User: The target is a DUF29 family protein from Cytophagales.

Target sequence: MKRNWDELTATSYTDTVAELQATLEEKDYEQVAEGLQTLFSSISQELKRALRSQLSRLMMHIIKWKIQPEKRSGSWAVSILDARENIEEIMAEKPSLNQQYLAEIWEKTFAQATRKAEEETQQSSKLDRLTWQEVFDDEYSILKK

Starting binder sequence: SKLKRFRNILRQMLDIAKAAIFEIKIKKMNSDDDEEKEELQELIDKLEKMVKKLEKELDSSEN

Predicted structure:
Amino acid sequence: MKRNWDELTATSYTDTVAELQATLEEKDYEQVAEGLQTLFSSISQELKRALRSQLSRLMMHIIKWKIQPEKRSGSWAVSILDARENIEEIMAEKPSLNQQYLAEIWEKTFAQATRKAEEETQQSSKLDRLTWQEVFDDEYSILKK
Amino acid sequence: SKLKRFRNILRQMLDIAKAAIFEIKIKKMNSDDDEEKEELQELIDKLEKMVKKLEKELDSSEN
Repeated sequence: MKRNWDELTATSYTDTVAELQATLEEKDYEQVAEGLQTLFSSISQELKRALRSQLSRLMMHIIKWKIQPEKRSGSWAVSILDARENIEEIMAEKPSLNQQYLAEIWEKTFAQATRKAEEETQQSSKLDRLTWQEVFDDEYSILKK
Repeated sequence: SKLKRFRNILRQMLDIAKAAIFEIKIKKMNSDDDEEKEELQELIDKLEKMVKKLEKELDSSEN
């Protein structure tokens, strides 16, 4: 029996695993292999999208922090901390999403974050790049000093 | 917890992949057809690549 693994994984990972088990019991090993690949790819793409989204959010708030110092807020500081924490959690869930992967998506994600920050602030960022230190190591707080 | 949910799914996928490999190896061993044996080996290789991917994600997260 040929299954629509793409449709199943879009609906429920748990249901997809149950169908994989049923497919194995039917001894349809080609469909087991196809379903496993589809499910693994679907989970991987969901985590990649989440990671890119959090990196973009993180960069966008850092850009706003730098270009609108007069509007710095606890909300922006919390957004930076939350995005950093979420990135760490995603990378722990899928360890192959590592620093090398972040480097691969860095420039495109920075460009996206810049566009979002410029749209929200209605001003040019004039930033060419963000460094690893700026994104992950620097402190962004209204409470210092 | 989302972390526990994905790991549970990955663990179940690993169990299914290993069971399939075991059953295919038995089928290959019992085959008298060289073309069938080759097709079964290609499927084993595909599933073993999946096992390596799953173990990489699961082992790293557990350590």

Model: All structures and binding outcomes discussed here are computed, not measured.

User: What does K53M do? In the binder's second helix, K53 rests against target F40.

Model: It is predicted to improve binding, so this mutant becomes the template, the design on which further mutations are made. M53 still touches F40, and an uncharged, hydrophobic side chain probably suits that aromatic ring better.

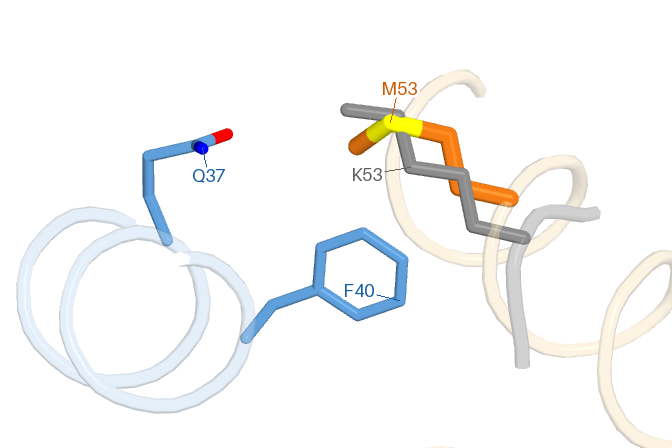
K53M beside target Q37 and F40, with the old side chain gray, the new one orange and target residues blue. The close-ups each come from a single predicted structure, whose polar contacts are dashed; the description keeps to bonds found in a majority of the models.

User: In the first helix, A19 grazes target L24, while E23 forms a salt bridge with target K27 and both packs against and hydrogen-bonds to target Y29. What about A19L with E23K?

Model: Predicted binding is about the same, and the template stays. L19 packs against target L24, while K23 touches Y29 but loses the polar bonds. Added packing may offset that loss, though neither mutation is tested alone.

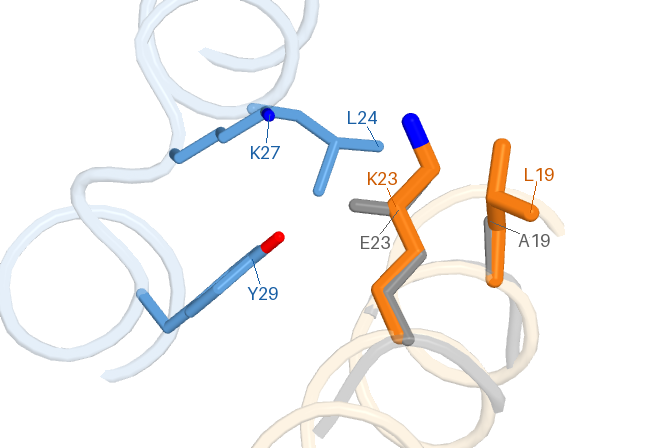
A19L and E23K with target L24, K27 and Y29.

User: Suppose E23Q is paired with I9M, at a first-helix position touching target Y13?

Model: That mutant is a much poorer predicted binder and is dropped. M9 reaches target Y13 and I43; Q23 keeps the Y29 interactions but loses the K27 salt bridge. The previous mutant loses that bridge without a net cost, so its loss may not be the whole explanation.

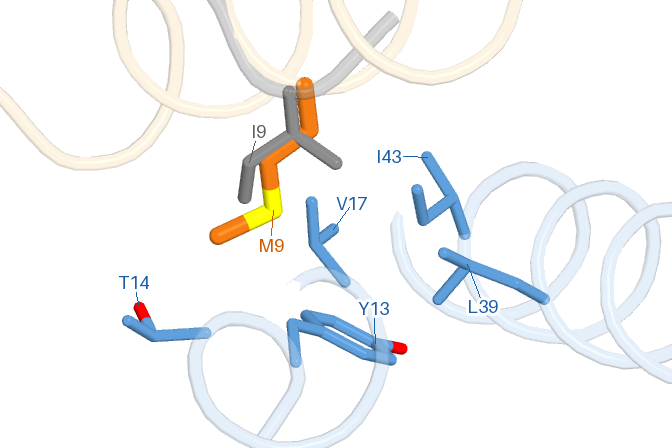
I9M among target Y13, V17, L39 and I43.

User: First-helix L10 lies against target F40, and second-helix K46 against target A33. How do L10K and K46R fare together?

Model: They give a better predicted binder, and both enter the template. K10 forms a salt bridge with target E93 and hydrogen-bonds to its backbone, while R46 pairs with target E30. Binder K2 also gains a salt bridge to target E46. Matching positive side chains to these acidic residues plausibly helps, though each mutation's share is unknown.

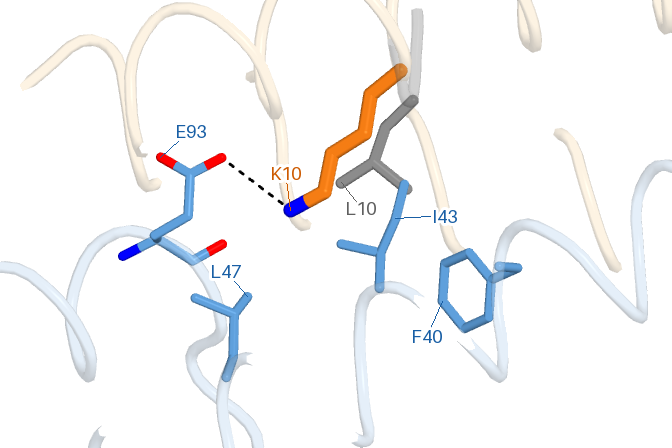
L10K near target F40, I43, L47 and E93.

User: M50, in the second helix, contacts target L36, Q37 and F40. What happens with M50I?

Model: Predicted binding hardly changes, so the template keeps M50. I50 holds on to target L36 and Q37 but not F40, suggesting that this position need not reach the ring.

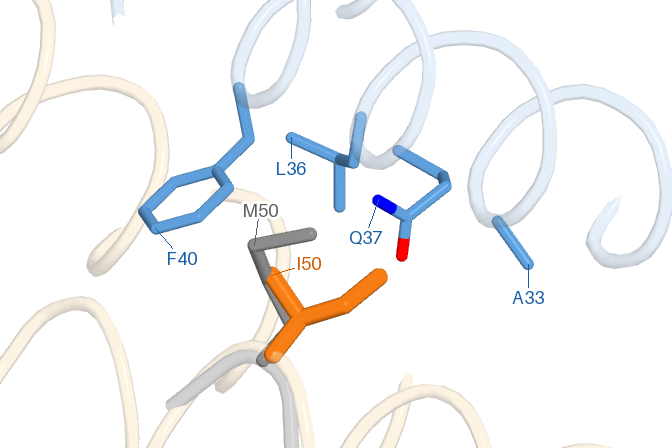
M50I with target A33, L36, Q37 and F40.

User: And A20R? This first-helix alanine only brushes target L24, Y29 and V32.

Model: It is predicted to impair binding severely, and A20 stays. R20 presses against target Y29 and V32, while binder E23 loses its salt bridge and binder I9 loses target V17 and I43. A long, charged side chain probably fits badly in this hydrophobic spot and disturbs contacts along the helix.

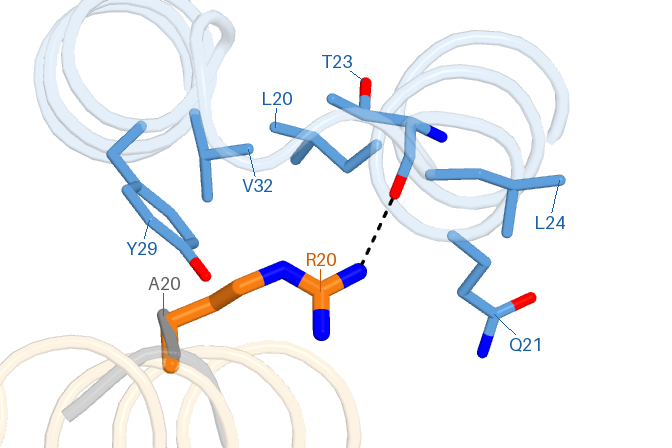
A20R amid target L20, L24, Y29 and V32.

User: In the second helix, M53 and E57 both touch target F40, and E57 has a salt bridge to target K94. What do M53W and E57Y do?

Model: The pair makes a poorer predicted binder and is not kept. Both rings contact target F40, and Y57 also touches P95 and K94, hydrogen-bonding to the latter. Extra bulk or the missing salt bridge could be responsible, but the effects cannot be separated.

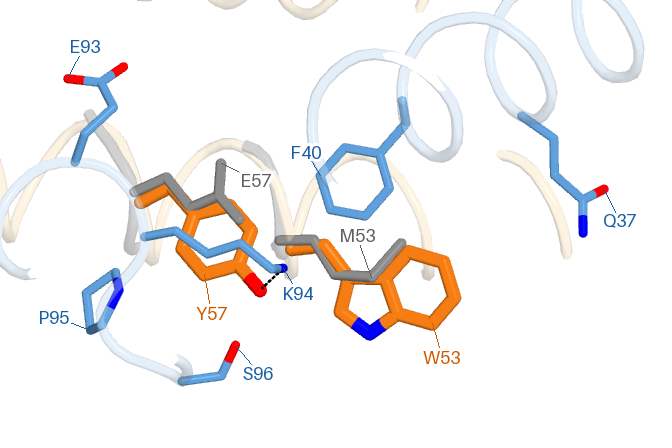
M53W and E57Y near target Q37, F40, K94 and P95.

User: Neighboring binder L54 also leans on target F40. How about L54W?

Model: This mutation is predicted to impair binding, so leucine remains. W54 touches target L36 as well as F40, but distant interactions disappear, including binder K2's salt bridge and binder S60's hydrogen bond to the target A92 backbone. The large ring may shift how the binder sits.

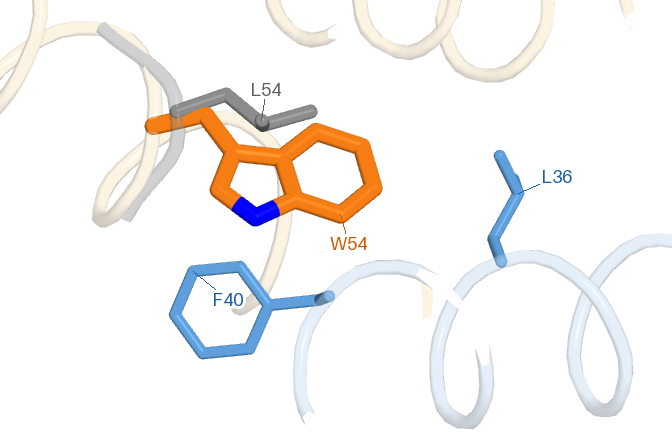
L54W beside target L36 and F40.

User: Back in the first helix, M13 meets target L36, L39 and F40. What is the effect of M13V?

Model: The result is a poorer predicted binder, and M13 is retained. V13 keeps target L36 and L39 but misses F40, as binder M50 now does too. Despite new contacts elsewhere, short, branched valine seems unable to fill this hydrophobic patch, and it is also less favorable in helices.

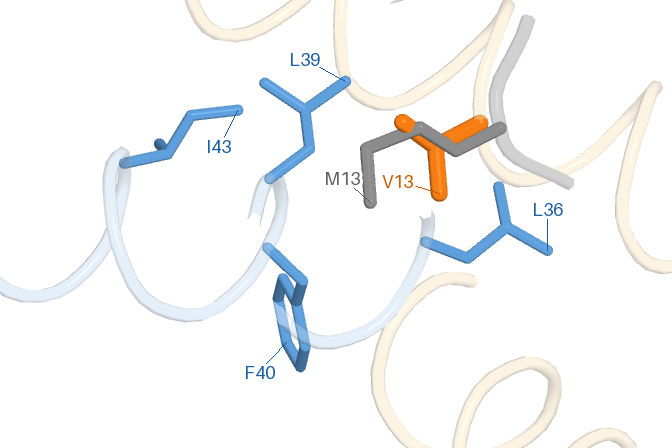
M13V facing target L36, L39, F40 and I43.

User: What about K2D with E23I in that helix? K2 pairs with target E46, and E23 engages target K27 and Y29.

Model: Together they are predicted to impair binding greatly, and neither is adopted. D2 has no lasting target contact, and I23 keeps only the packing against Y29. Losing salt bridges at both ends of the helix is a likely cause, and target E46 may repel the aspartate.

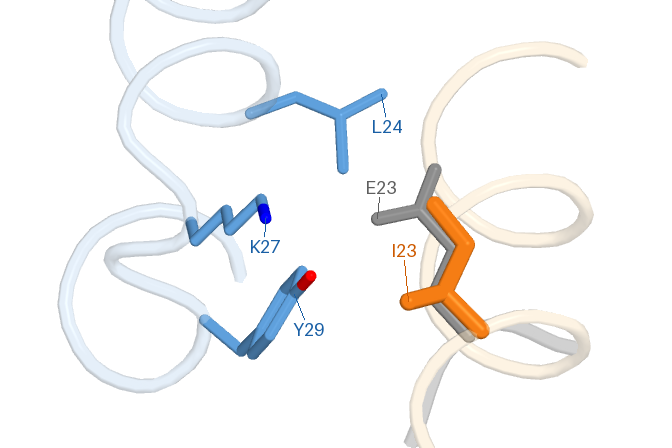
E23I next to target L24, K27 and Y29.

User: Also in the first helix, F6 contacts target Y13, I43, E46 and L47, and I24 contacts target Y29. How does F6I with I24V compare?

Model: This mutant is a better predicted binder and becomes the template. I6 touches only target L47, V24 stays on Y29, and binder I9 loses target L39 and I43. The contacts do not explain the gain, and neither mutation can be credited alone.

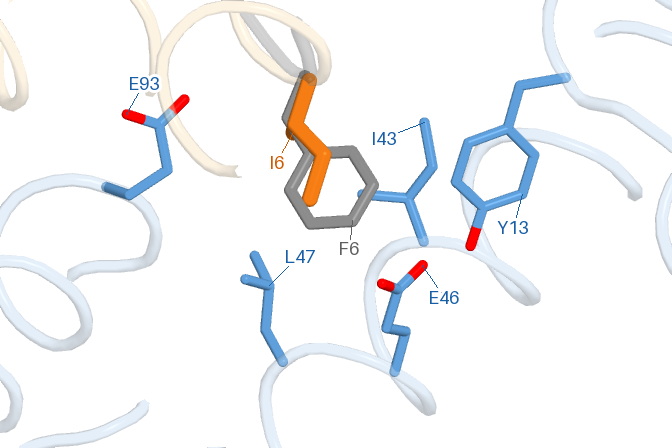
F6I among target Y13, I43, E46 and L47.

User: Binder R46 has its salt bridge to target E30. What does R46F do?

Model: Predicted binding is impaired, so R46 stays. F46 lies against target A33 and Q37 instead. That packing apparently cannot replace the charge pair, which supports a role for arginine here.

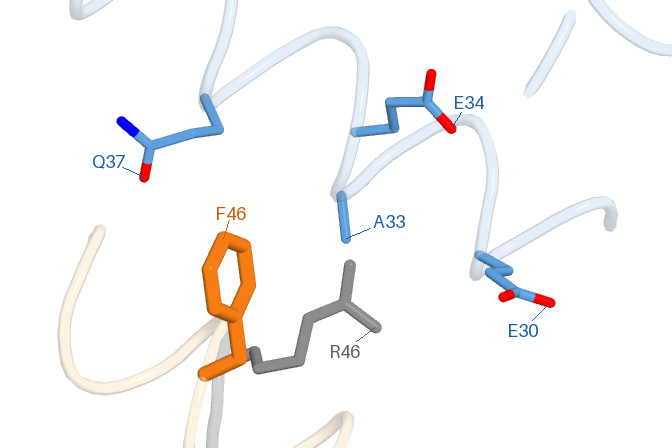
R46F with target E30, A33, E34 and Q37.

User: And R46W together with K10L, which restores the starting leucine where K10 bonds to target E93?

Model: This is a far poorer predicted binder, leaving the template as it is. L10 returns to target F40, W46 sits on A33 and Q37, and both positions lose their salt bridges. The larger drop than with R46F hints that K10 matters too, although tryptophan could carry its own cost.

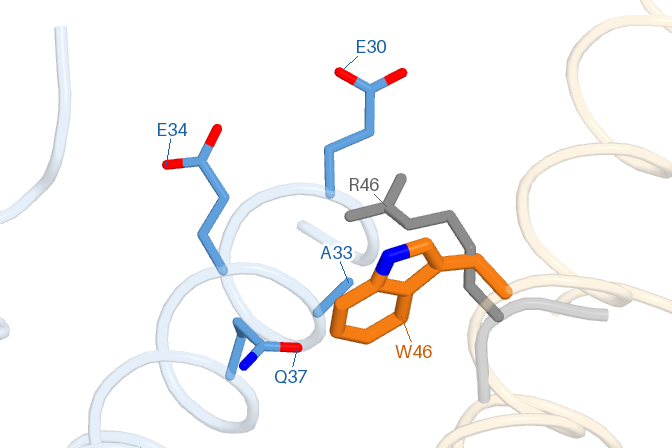
R46W with target E30, A33, E34 and Q37.

User: Binder A20 lightly touches target L24, Y29 and V32, and binder L47, in the second helix, meets target A33. What comes of A20E with L47Y?

Model: They are predicted to impair binding and are set aside. E20 packs against those same neighbors; Y47 contacts target V32, A33 and L36 and hydrogen-bonds to the backbone of Y29 and A33. Binder I16 loses target L20. Crowding, or a charge in hydrophobic surroundings, may outweigh the added contacts.

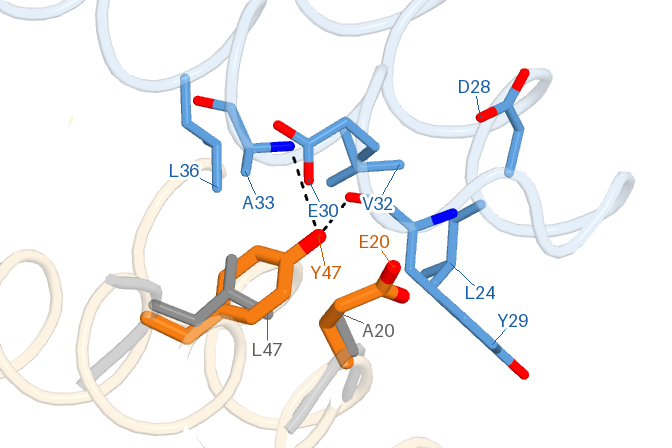
A20E and L47Y near target L24, Y29, V32, A33 and L36.

User: What about A20L alone, at that same lightly touching alanine?

Model: It gives a much poorer predicted binder, so alanine stays. Binder L20 contacts target L24, Y29, V32 and A33, while binder L43 loses Y29. Since a hydrophobic replacement fares badly as well as charged ones, size is the likeliest shared problem.

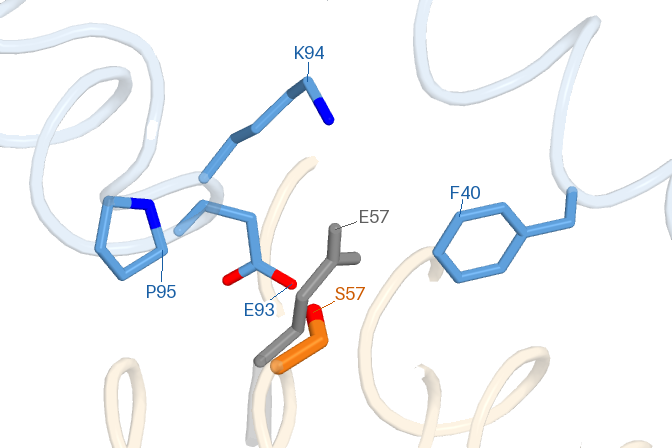
A20L amid target L24, Y29, V32 and A33.

User: Binder E57 still touches target F40 and pairs with K94. How does E57S fare?

Model: It is predicted to impair binding and is not carried forward. S57 merely skims target E93, and binder S60 loses its hydrogen bond to the target A92 backbone. Serine is probably too short to reach F40 or the K94 loop well.

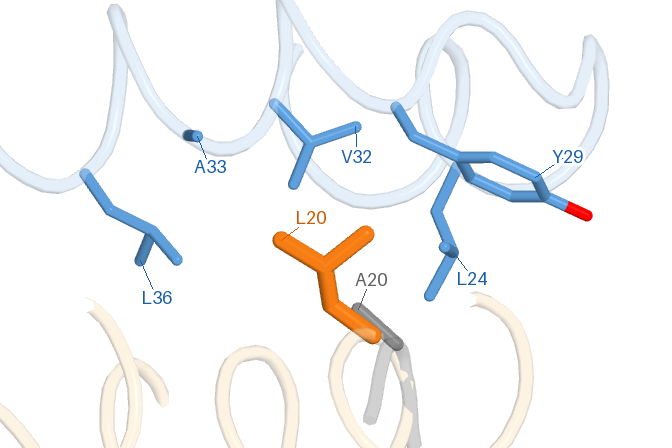
E57S near target F40, E93, K94 and P95.

User: And E57N with M50G, which removes the side chain lying on target L36, Q37 and F40?

Model: Predicted binding is essentially unchanged, and the template stands. G50 makes no stable contact, while N57 packs against target F40 and P95 without the salt bridge. This suggests that M50 is dispensable and that modest packing at 57 can stand in for the charge pair, though the mutations could be offsetting each other.

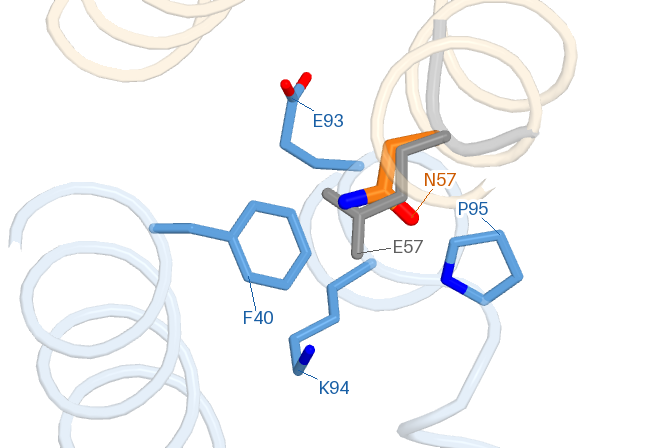
E57N near target F40, E93, K94 and P95.

User: Which design is best overall?

Model: The template carrying F6I, L10K, I24V, K46R and K53M is a far better predicted binder than the starting design, and its interface is modelled with confidence.

Final sequence: SKLKRIRNIKRQMLDIAKAAIFEVKIKKMNSDDDEEKEELQELIDRLEKMVKMLEKELDSSEN

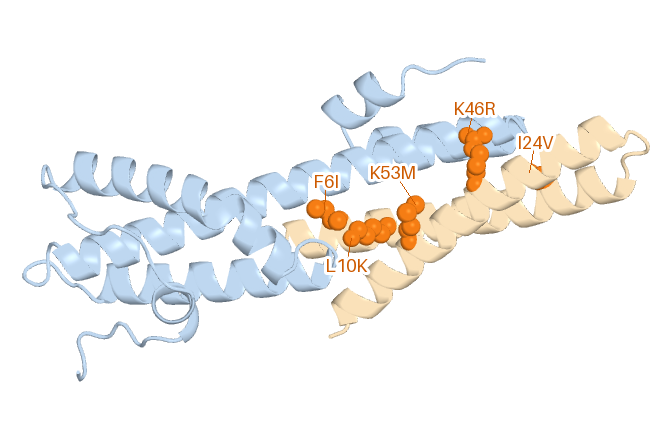
The final complex, with the target pale blue, the binder pale orange and the mutated side chains as orange spheres.

User: What does this target want from a binder?

Model: The predictions favor a hydrophobic center flanked by complementary charges. Around target L36, L39 and F40, they favor methionine at binder positions 13 and 53 and leucine at 54, while position 50 appears tolerant. Isoleucine at 6 and valine at 24 are favored as a pair.

Around that center, the preferred design matches binder R46 with target E30, K10 with target E93, E57 with target K94, and E23 with target K27 and Y29, and keeps K2 near target E46. Single mutations support R46 and E57; the evidence for the others comes from paired changes.

The predictions favor keeping binder position 20 as small as alanine. They argue against aromatic residues at 46, tryptophan at 54, bulky rings at 53 and 57 together, and shortening 13 to valine or 57 to serine. Extra contacts alone do not make a better predicted binder.